Client: The target is a helix-turn-helix transcriptional regulator from the Terrabacteria group.

Target sequence: MESKLFGQCPYVTAQTVVQGKWAILILHDLSKEPVRFNTLLRILPSMTHATLARQLKQLQEYGLIVRKEYPQIPPKVEYSLSELGQEFLPTLDAFHQFGLKYMEYLNNQNPSRPDPAQSESEMQTNLH

Starting binder sequence: SQMQKDVIGFIEAGYTAEEIAYLLHEIFSGLSNEEIIDVLIDIYNAEDNESYKETIKQTIEVLQ

Predicted structure:
């Protein structure tokens, strides 16, 4: 059940369409290229099949992604950003930039030893 | 079974029988339609929800 402010308040409307737990990560992965369901599962390995299916269905219903079925044997289905979903790309970049800032804030609250690997390290970087 | 969990989850997410058939083919790509149907029959027989049973039956029909 959606808020009565959906379609009335820009902040509530935007929050609603991307509030799914995995919505931002799915939109990020789809920004690169069309992908199949199993490709998303491999990239997002903590997600169950049912959870991914539900998240994709919600994003499709909000018009942010499209599901394209190719008539071949065996059938191939790919997901991609819609034109409206592509309008989210600048916002996705802003999410990423703020995420980096918040990660810096967290590091300052729990200081670790200074070392070159951690400061510049891919080993300390989350893949999401 | 993983297929049972998937089928129920897809039904609850609002997928149609045709969409479920495609997802099962994608996820269980090593199985033939006949092998998928055999598992779906077992899921159908174990399921108590009549609406879910109808969707499972339709999924079997799509794969045939």
């Amino acid at each position: 059940m959606e808020s009565k402010l959906f379609g009335q308040c820009p902040y509530v409307t935007a929050q609603t369409v991307v509030q799914g737990k995995w919505a931002i990560l799915i939109l990020h992965d789809l920004s690169k290229e069309p992908v199949r369901f199993n490709t998303l599962l491999r990239i997002l390995p903590s997600m169950t099949h049912a959870t991914l299916a539900r998240q994709l269905k919600q994003l499709q219903e909000y018009g942010l992604i499209v599901r394209k079925e190719y008539p071949q044997i065996p059938p191939k289905v790919e997901y991609s950003l819609s034109e409206l979903g592509q309008e989210f790309l600048p916002t996705l970049d802003a999410f990423h930039q703020f995420g980096l800032k918040y990660m810096e804030y967290l590091n300052n609250q729990n200081p670790s030893r200074p070392d070159p690997a951690q400061s510049e390290s891919e080993m300390q970087t989350n893949l999401h | 079974s993983q297929m049972q969990k998937d089928v129920i989850g897809f039904i609850e997410a609002g997928y149609t029988a045709e969409e479920i058939a495609y997802l099962l083919h994608e996820i269980f790509s090593g199985l033939s339609n006949e092998e998928i149907i055999d598992v779906l029959i077992d899921i159908y027989n174990a399921e108590d929800n009549e609406s879910y049973k109808e969707t499972i039956k339709q999924t079997i029909e799509v794969l045939q």

Consultant: None of these binders has been made or tested, so structures and outcomes alike are predictions.

Client: The binder's Phe10 rests against target His49 and Ala53, while its Glu26 forms a salt bridge with target Arg36 and a backbone hydrogen bond to Asn38. Can Phe10→Ser + Glu26→Arg be regarded as beneficial?

Consultant: No, it is predicted to be very detrimental. No reliable bound arrangement emerges. Serine removes an aromatic surface and arginine may repel target Arg36, but this step cannot separate the two effects.

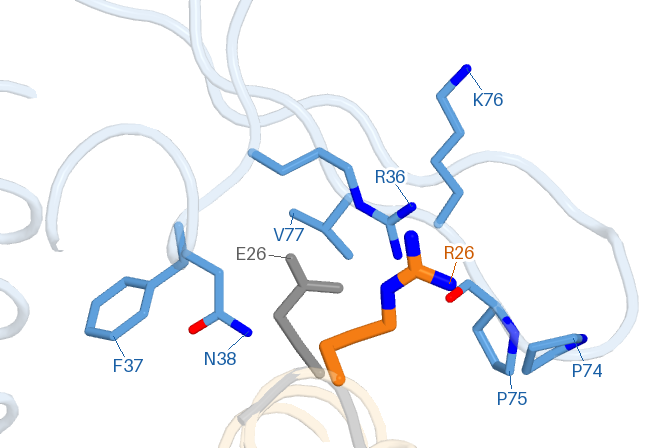
Glu26→Arg overlaid on the earlier pose, with the old side chain gray, the new one orange and target residues, including Arg36 and Asn38, blue. The close-ups each come from a single predicted structure, whose polar contacts are dashed; the text follows the consensus of the predictions, so the two can differ.

Client: Does Phe10→Asn alone, replacing the ring against target His49 and Ala53, strengthen binding?

Consultant: No, predicted binding gets much weaker. The binder has no dependable placement, suggesting that a small polar amide cannot replace the ring's packing.

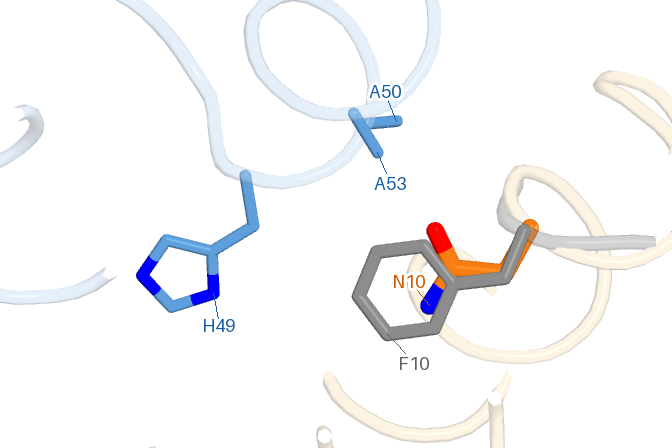
Phe10→Asn overlaid on the earlier pose, near target His49, Ala50 and Ala53.

Client: Binder Asp6 touches and hydrogen-bonds to target His49. Would Asp6→Lys be preferred?

Consultant: No, the starting design is expected to bind far better and remains the current lead. The variant's position is uncertain. Lysine is longer and cannot accept a hydrogen bond, so it probably suits the histidine poorly.

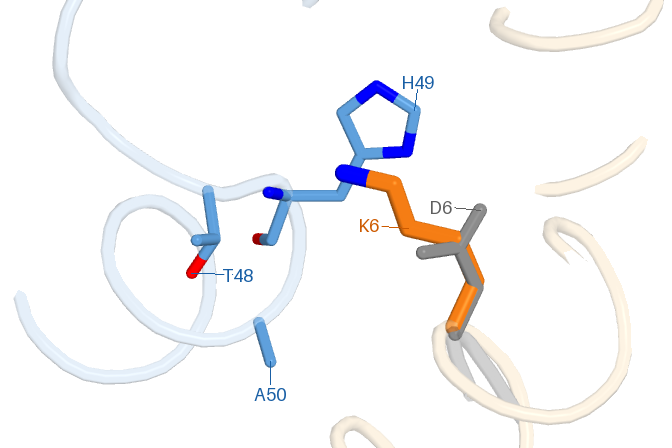
Asp6→Lys overlaid on the earlier pose, near target Thr48, His49 and Ala50.

Client: Binder Glu18, in the second helix, sits close to the similarly charged target Glu69. How do you rate Glu18→His?

Consultant: Beneficial, by prediction, and it becomes the current lead. His18 hydrogen-bonds to Glu69, which may relieve repulsion in this design. The binder also gains a backbone hydrogen bond from Glu19 to target Arg67, and its His25 meets target Pro75.

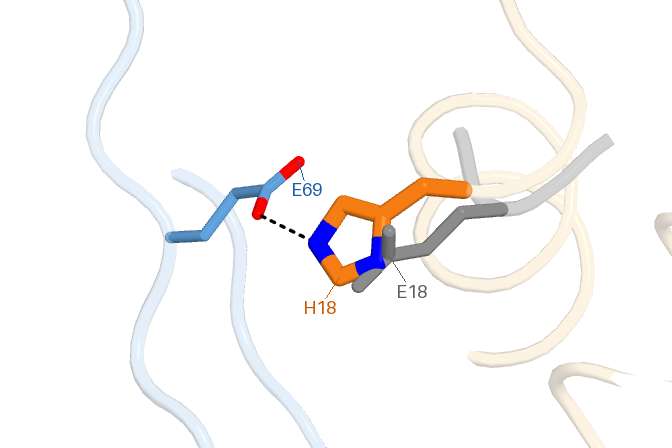
Glu18→His beside target Glu69.

Client: Can Phe10→Arg + Glu26→Trp be considered helpful? It replaces the ring on target His49 and Ala53 and the acid paired with Arg36.

Consultant: No, it is computed to be highly detrimental. No trustworthy complex results. Putting charge into a packed site and removing a salt bridge could each contribute.

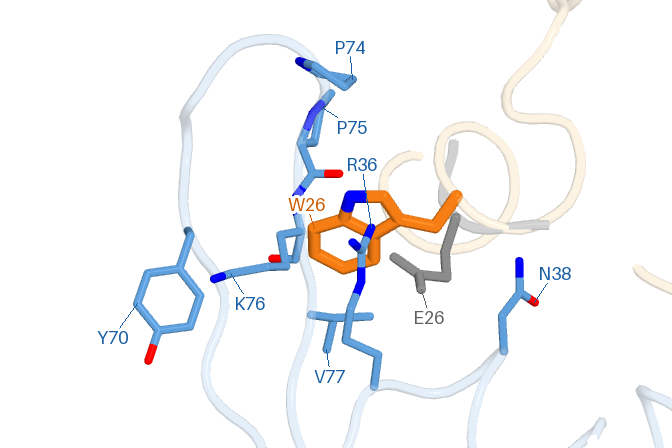
Glu26→Trp overlaid on the earlier pose, near target Arg36, Asn38 and Pro75.

Client: Binder Tyr22 lies against target Glu69, Pro71 and Pro75, and binder Glu26 pairs with target Arg36. Does Tyr22→Met + Glu26→Ile strengthen binding?

Consultant: No, modelled binding gets much weaker. Both new residues touch target Val77, and methionine keeps Glu69, but the proline contacts and salt bridge disappear. Binder Gln2, Glu19 and His25 lose contacts too. The new packing apparently cannot compensate.

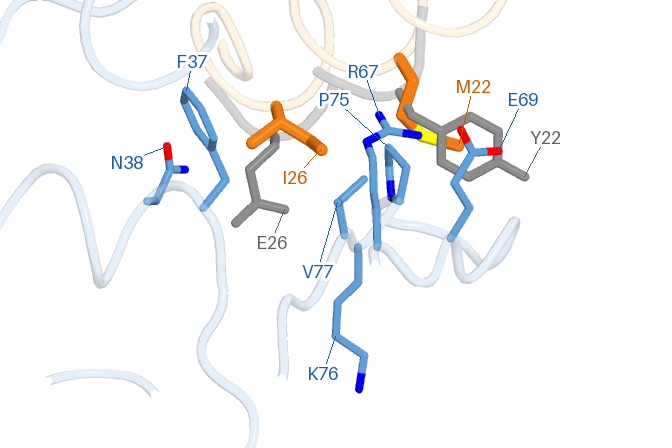
Tyr22→Met + Glu26→Ile near target Asn38, Glu69, Pro75 and Val77.

Client: Would Tyr22→Arg + Glu26→Phe, replacing those same partners of the target's prolines and Arg36, be preferred?

Consultant: No, the current lead is predicted to bind far better. The variant cannot be placed with confidence. Losing the tyrosine ring, the acid or both may be responsible.

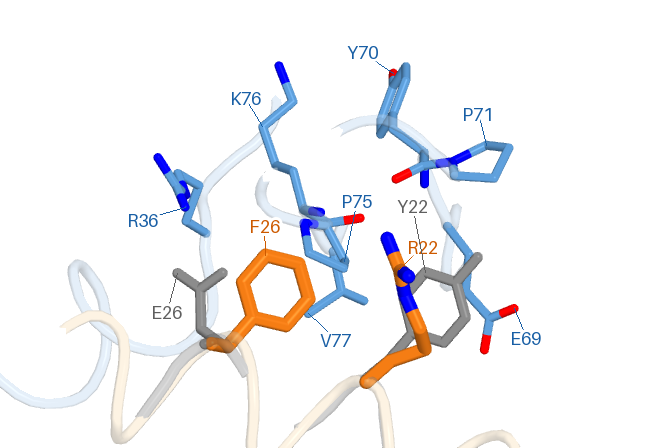
Tyr22→Arg + Glu26→Phe overlaid on the earlier pose, near target Arg36, Glu69 and Pro75.

Client: Binder His18 hydrogen-bonds to target Glu69. How do you rate His18→Arg?

Consultant: Most likely neutral for predicted binding, so histidine stays. Arginine makes a salt bridge with Glu69, perhaps worth little more than the hydrogen bond once its flexible chain is restrained.

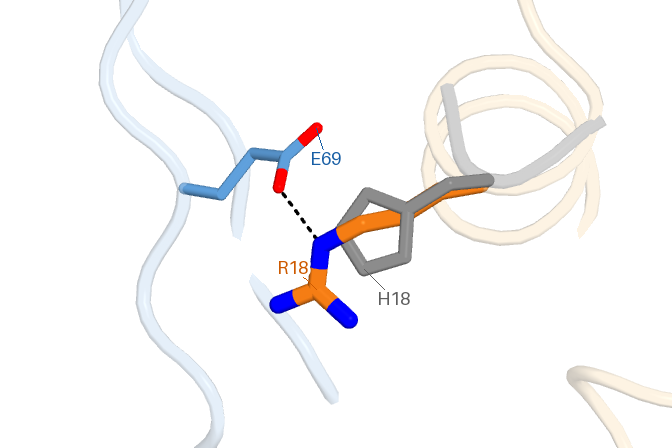
His18→Arg beside target Glu69.

Client: Binder Tyr22 touches target Glu69, Pro71 and Pro75, and binder Leu23 meets target Phe37. Can Tyr22→Phe + Leu23→Gln be regarded as beneficial?

Consultant: No, the prediction is strongly unfavorable. There is no convincing bound structure. A polar glutamine against Phe37 is a plausible cause, though the missing tyrosine hydroxyl may also matter.

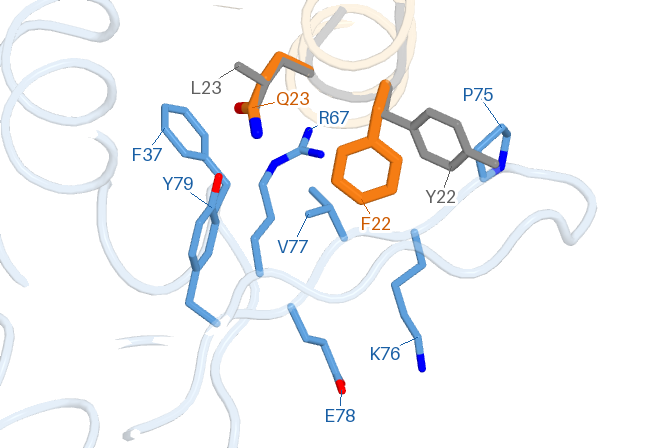
Tyr22→Phe + Leu23→Gln overlaid on the earlier pose, near target Phe37, Pro75 and Val77.

Client: Gly9, in the binder's first helix, only grazes target Ala50. Does Gly9→Phe strengthen binding?

Consultant: No, binding is expected to get far weaker. The binder finds no well-defined placement, possibly because a bulky ring has no room there.

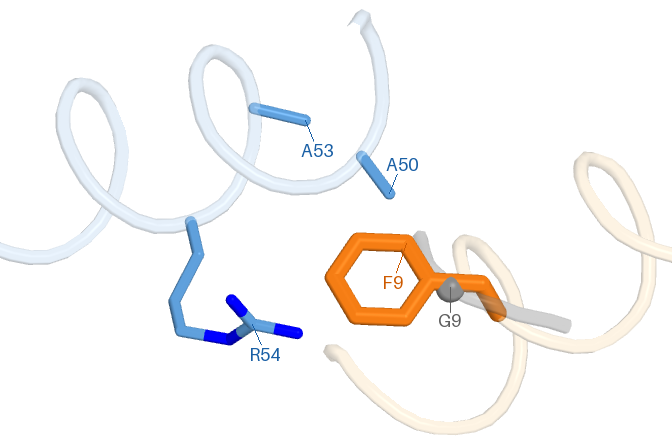
Gly9→Phe near target Ala50, Ala53 and Arg54.

Client: Binder Ala13 touches target Arg54. Would Ala13→Ile be preferred over the current lead?

Consultant: Yes, it is predicted to bind better and is carried forward. Isoleucine reaches target Ala50, Ala53 and Lys57 as well as Arg54. Its larger hydrocarbon side chain probably fills space along the target helix, where even arginine and lysine offer nonpolar stems.

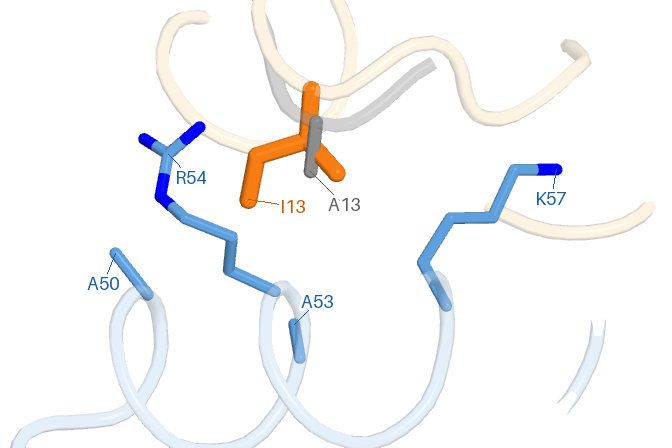
Ala13→Ile near target Ala50, Ala53, Arg54 and Lys57.

Client: With Ile13 in place, binder His18 still hydrogen-bonds to target Glu69. How does His18→Arg rate now?

Consultant: Neutral in the predictions, leaving the current lead unchanged. Arginine lies against Glu69 and forms a salt bridge, but binder Glu26 loses a hydrogen bond to the backbone of target Val77, which might offset any gain.

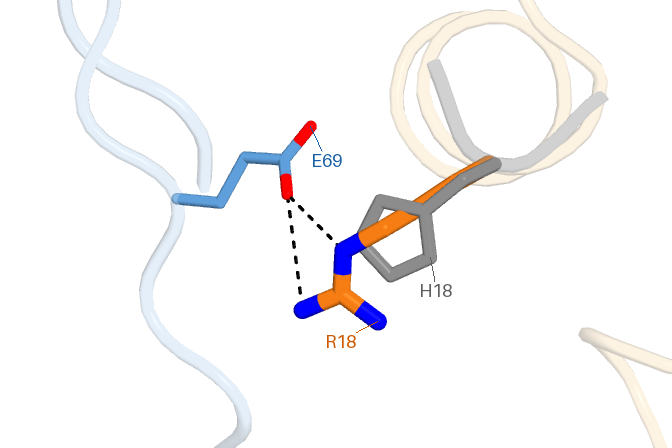
His18→Arg next to target Glu69.

Client: Binder His25 rests on target Pro75, while Gly30, in a binder loop, has no lasting target contact. Can His25→Ile + Gly30→Asp be regarded as beneficial?

Consultant: Yes, it is predicted to be beneficial, and both mutations join the current lead. Ile25 keeps the proline contact, and Asp30 finds no steady partner. Binder Glu26 shifts from target Phe37 and Val77 toward Asn38, hydrogen-bonding to its backbone. Isoleucine may suit the nonpolar proline better, but neither mutation can be credited alone.

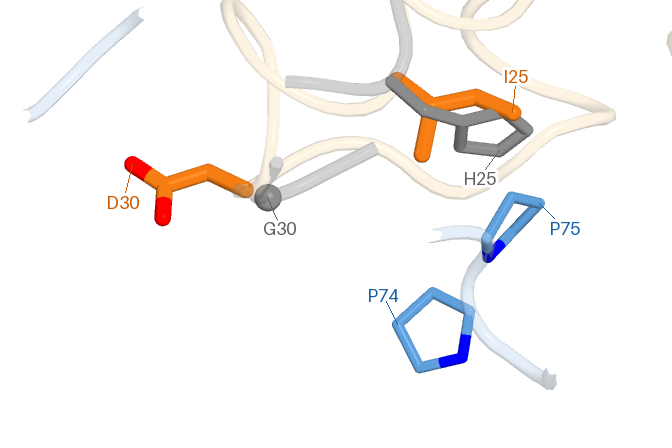
His25→Ile + Gly30→Asp, with target Pro74 and Pro75.

Client: Does His18→Tyr, replacing the hydrogen-bond partner of target Glu69, strengthen binding?

Consultant: No, computed binding gets weaker. Tyrosine touches Glu69 without the hydrogen bond, and its larger ring may be an awkward neighbor for the acid.

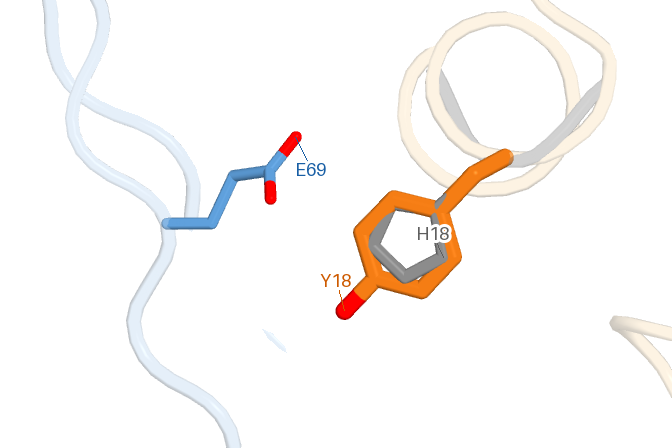
His18→Tyr beside target Glu69.

Client: Binder Leu23 sits against target Phe37. Would Leu23→Val be preferred?

Consultant: No, the current lead is expected to bind far better. Valine still touches Phe37, so the contacts alone do not explain the drop. Its shorter reach or lower helix propensity might.

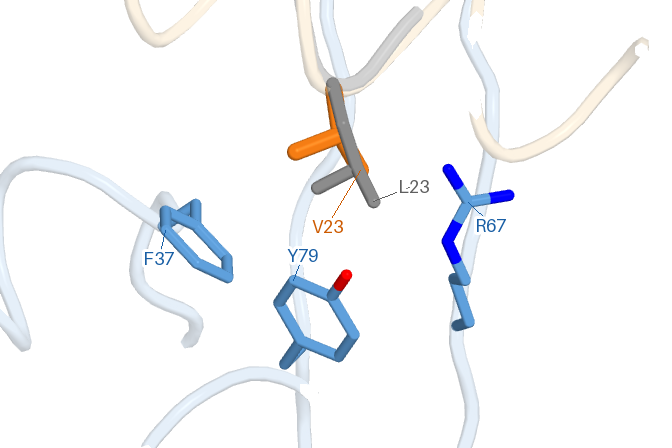
Leu23→Val near target Phe37, Arg67 and Tyr79.

Client: Binder Glu12 makes no persistent contact with the target. How do you rate Glu12→Gln?

Consultant: Most likely neutral, by prediction, and it is not kept. Glutamine has no regular partner either, so this charge seems to matter little.

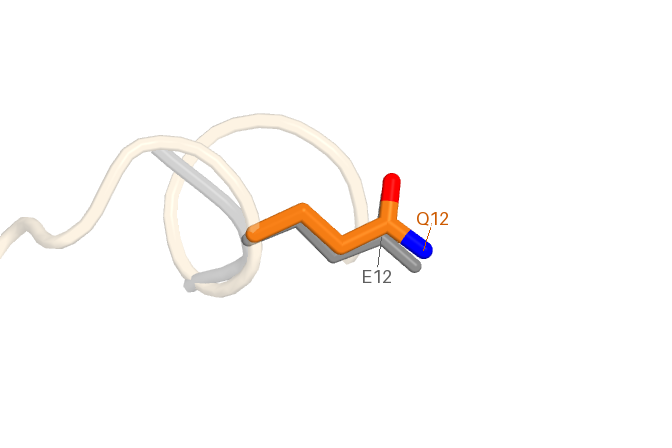
Glu12→Gln, with no target residue close enough to show.

Client: Can His18→Glu, restoring the original acid in place of the histidine bonded to target Glu69, be considered beneficial?

Consultant: No, it is predicted to be inconsequential, and histidine stays. Glutamate touches Glu69 despite their like charges, and binder Tyr22 loses target Val77. The contacts do not explain this tolerance. Histidine's earlier advantage seems to depend on the surrounding sequence.

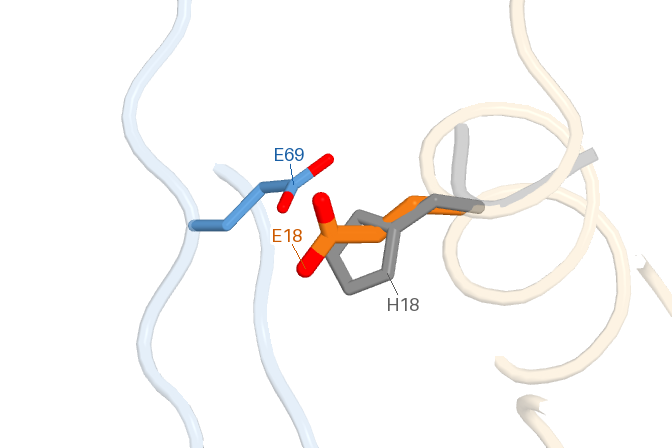
His18→Glu beside target Glu69.

Client: Binder Gly9 now has no steady contact, and His18 retains its bond to target Glu69. Does Gly9→Ala + His18→Arg strengthen binding?

Consultant: Yes, it strengthens predicted binding, and both mutations are kept. Ala9 brushes target Ala50 and Arg18 forms a salt bridge with Glu69, although binder Ile13 loses Ala50 and binder Glu19 loses its backbone bond to target Arg67. Arginine alone looks neutral in earlier leads, so alanine may contribute by steadying the helix, but no step isolates it.

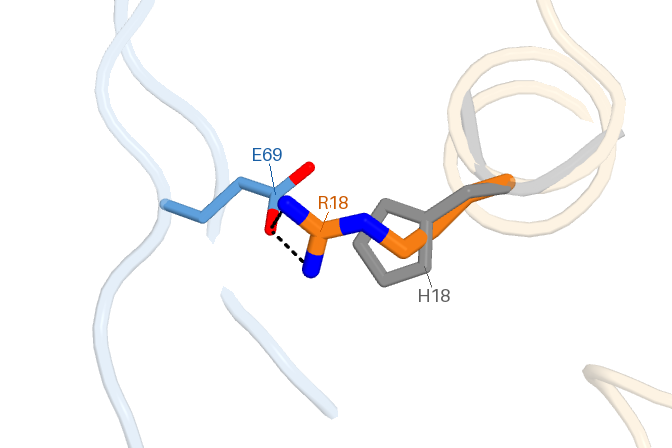
His18→Arg with target Glu69.

Client: Binder Phe10 covers target His49 and Ala53, and binder Arg18 pairs with target Glu69. Would Phe10→Ile + Arg18→Lys be preferred?

Consultant: No, the current lead is modelled to bind far better. Lysine keeps the salt bridge and binder Glu19 regains its bond to target Arg67, but isoleucine touches only target Ala50. Losing the ring is the likelier cause, consistent with Phe10→Asn, though lysine may share the blame.

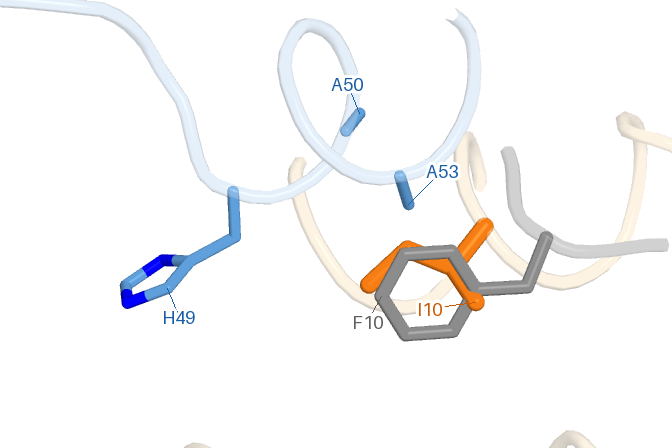
Phe10→Ile near target His49, Ala50 and Ala53.

Client: Which design comes out best overall?

Consultant: The one carrying Gly9→Ala + Ala13→Ile + Glu18→Arg + His25→Ile + Gly30→Asp. It is predicted to bind far better than the start, with a confidently modelled interface.

Its sequence: SQMQKDVIAFIEIGYTAREIAYLLIEIFSDLSNEEIIDVLIDIYNAEDNESYKETIKQTIEVLQ

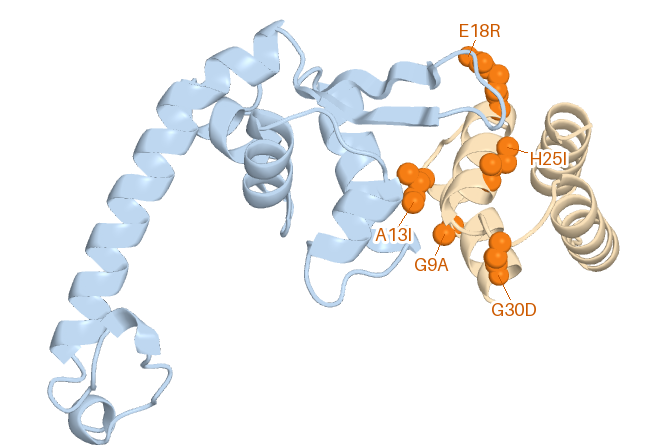
The final complex, with the target pale blue, the binder pale orange and side chains that differ from the start as orange spheres.

Client: What does this target want from a binder?

Consultant: On the binder's first helix, the predictions favor Asp6 hydrogen-bonding to target His49, an aromatic Phe10 against target His49 and Ala53, and a hydrophobic Ile13 reaching target Ala53, Arg54 and Lys57. Position 9 does best kept small.

On the second helix, they favor Leu23 against target Phe37. They also support Tyr22 and Ile25 on target Pro75 and an acidic Glu26 facing target Arg36, though that evidence comes from paired mutations. Binder position 18 accepts histidine or arginine opposite target Glu69, with a benefit that depends on context. Binder Tyr15 and Glu19 meet target Lys57, and binder Ile27 meets target Phe37 and His49, but no step varies them.

In the binder, the predictions argue against lysine at 6, bulk at 9, losing the ring at 10, tyrosine at 18, and even the modest shortening of Leu23 to valine.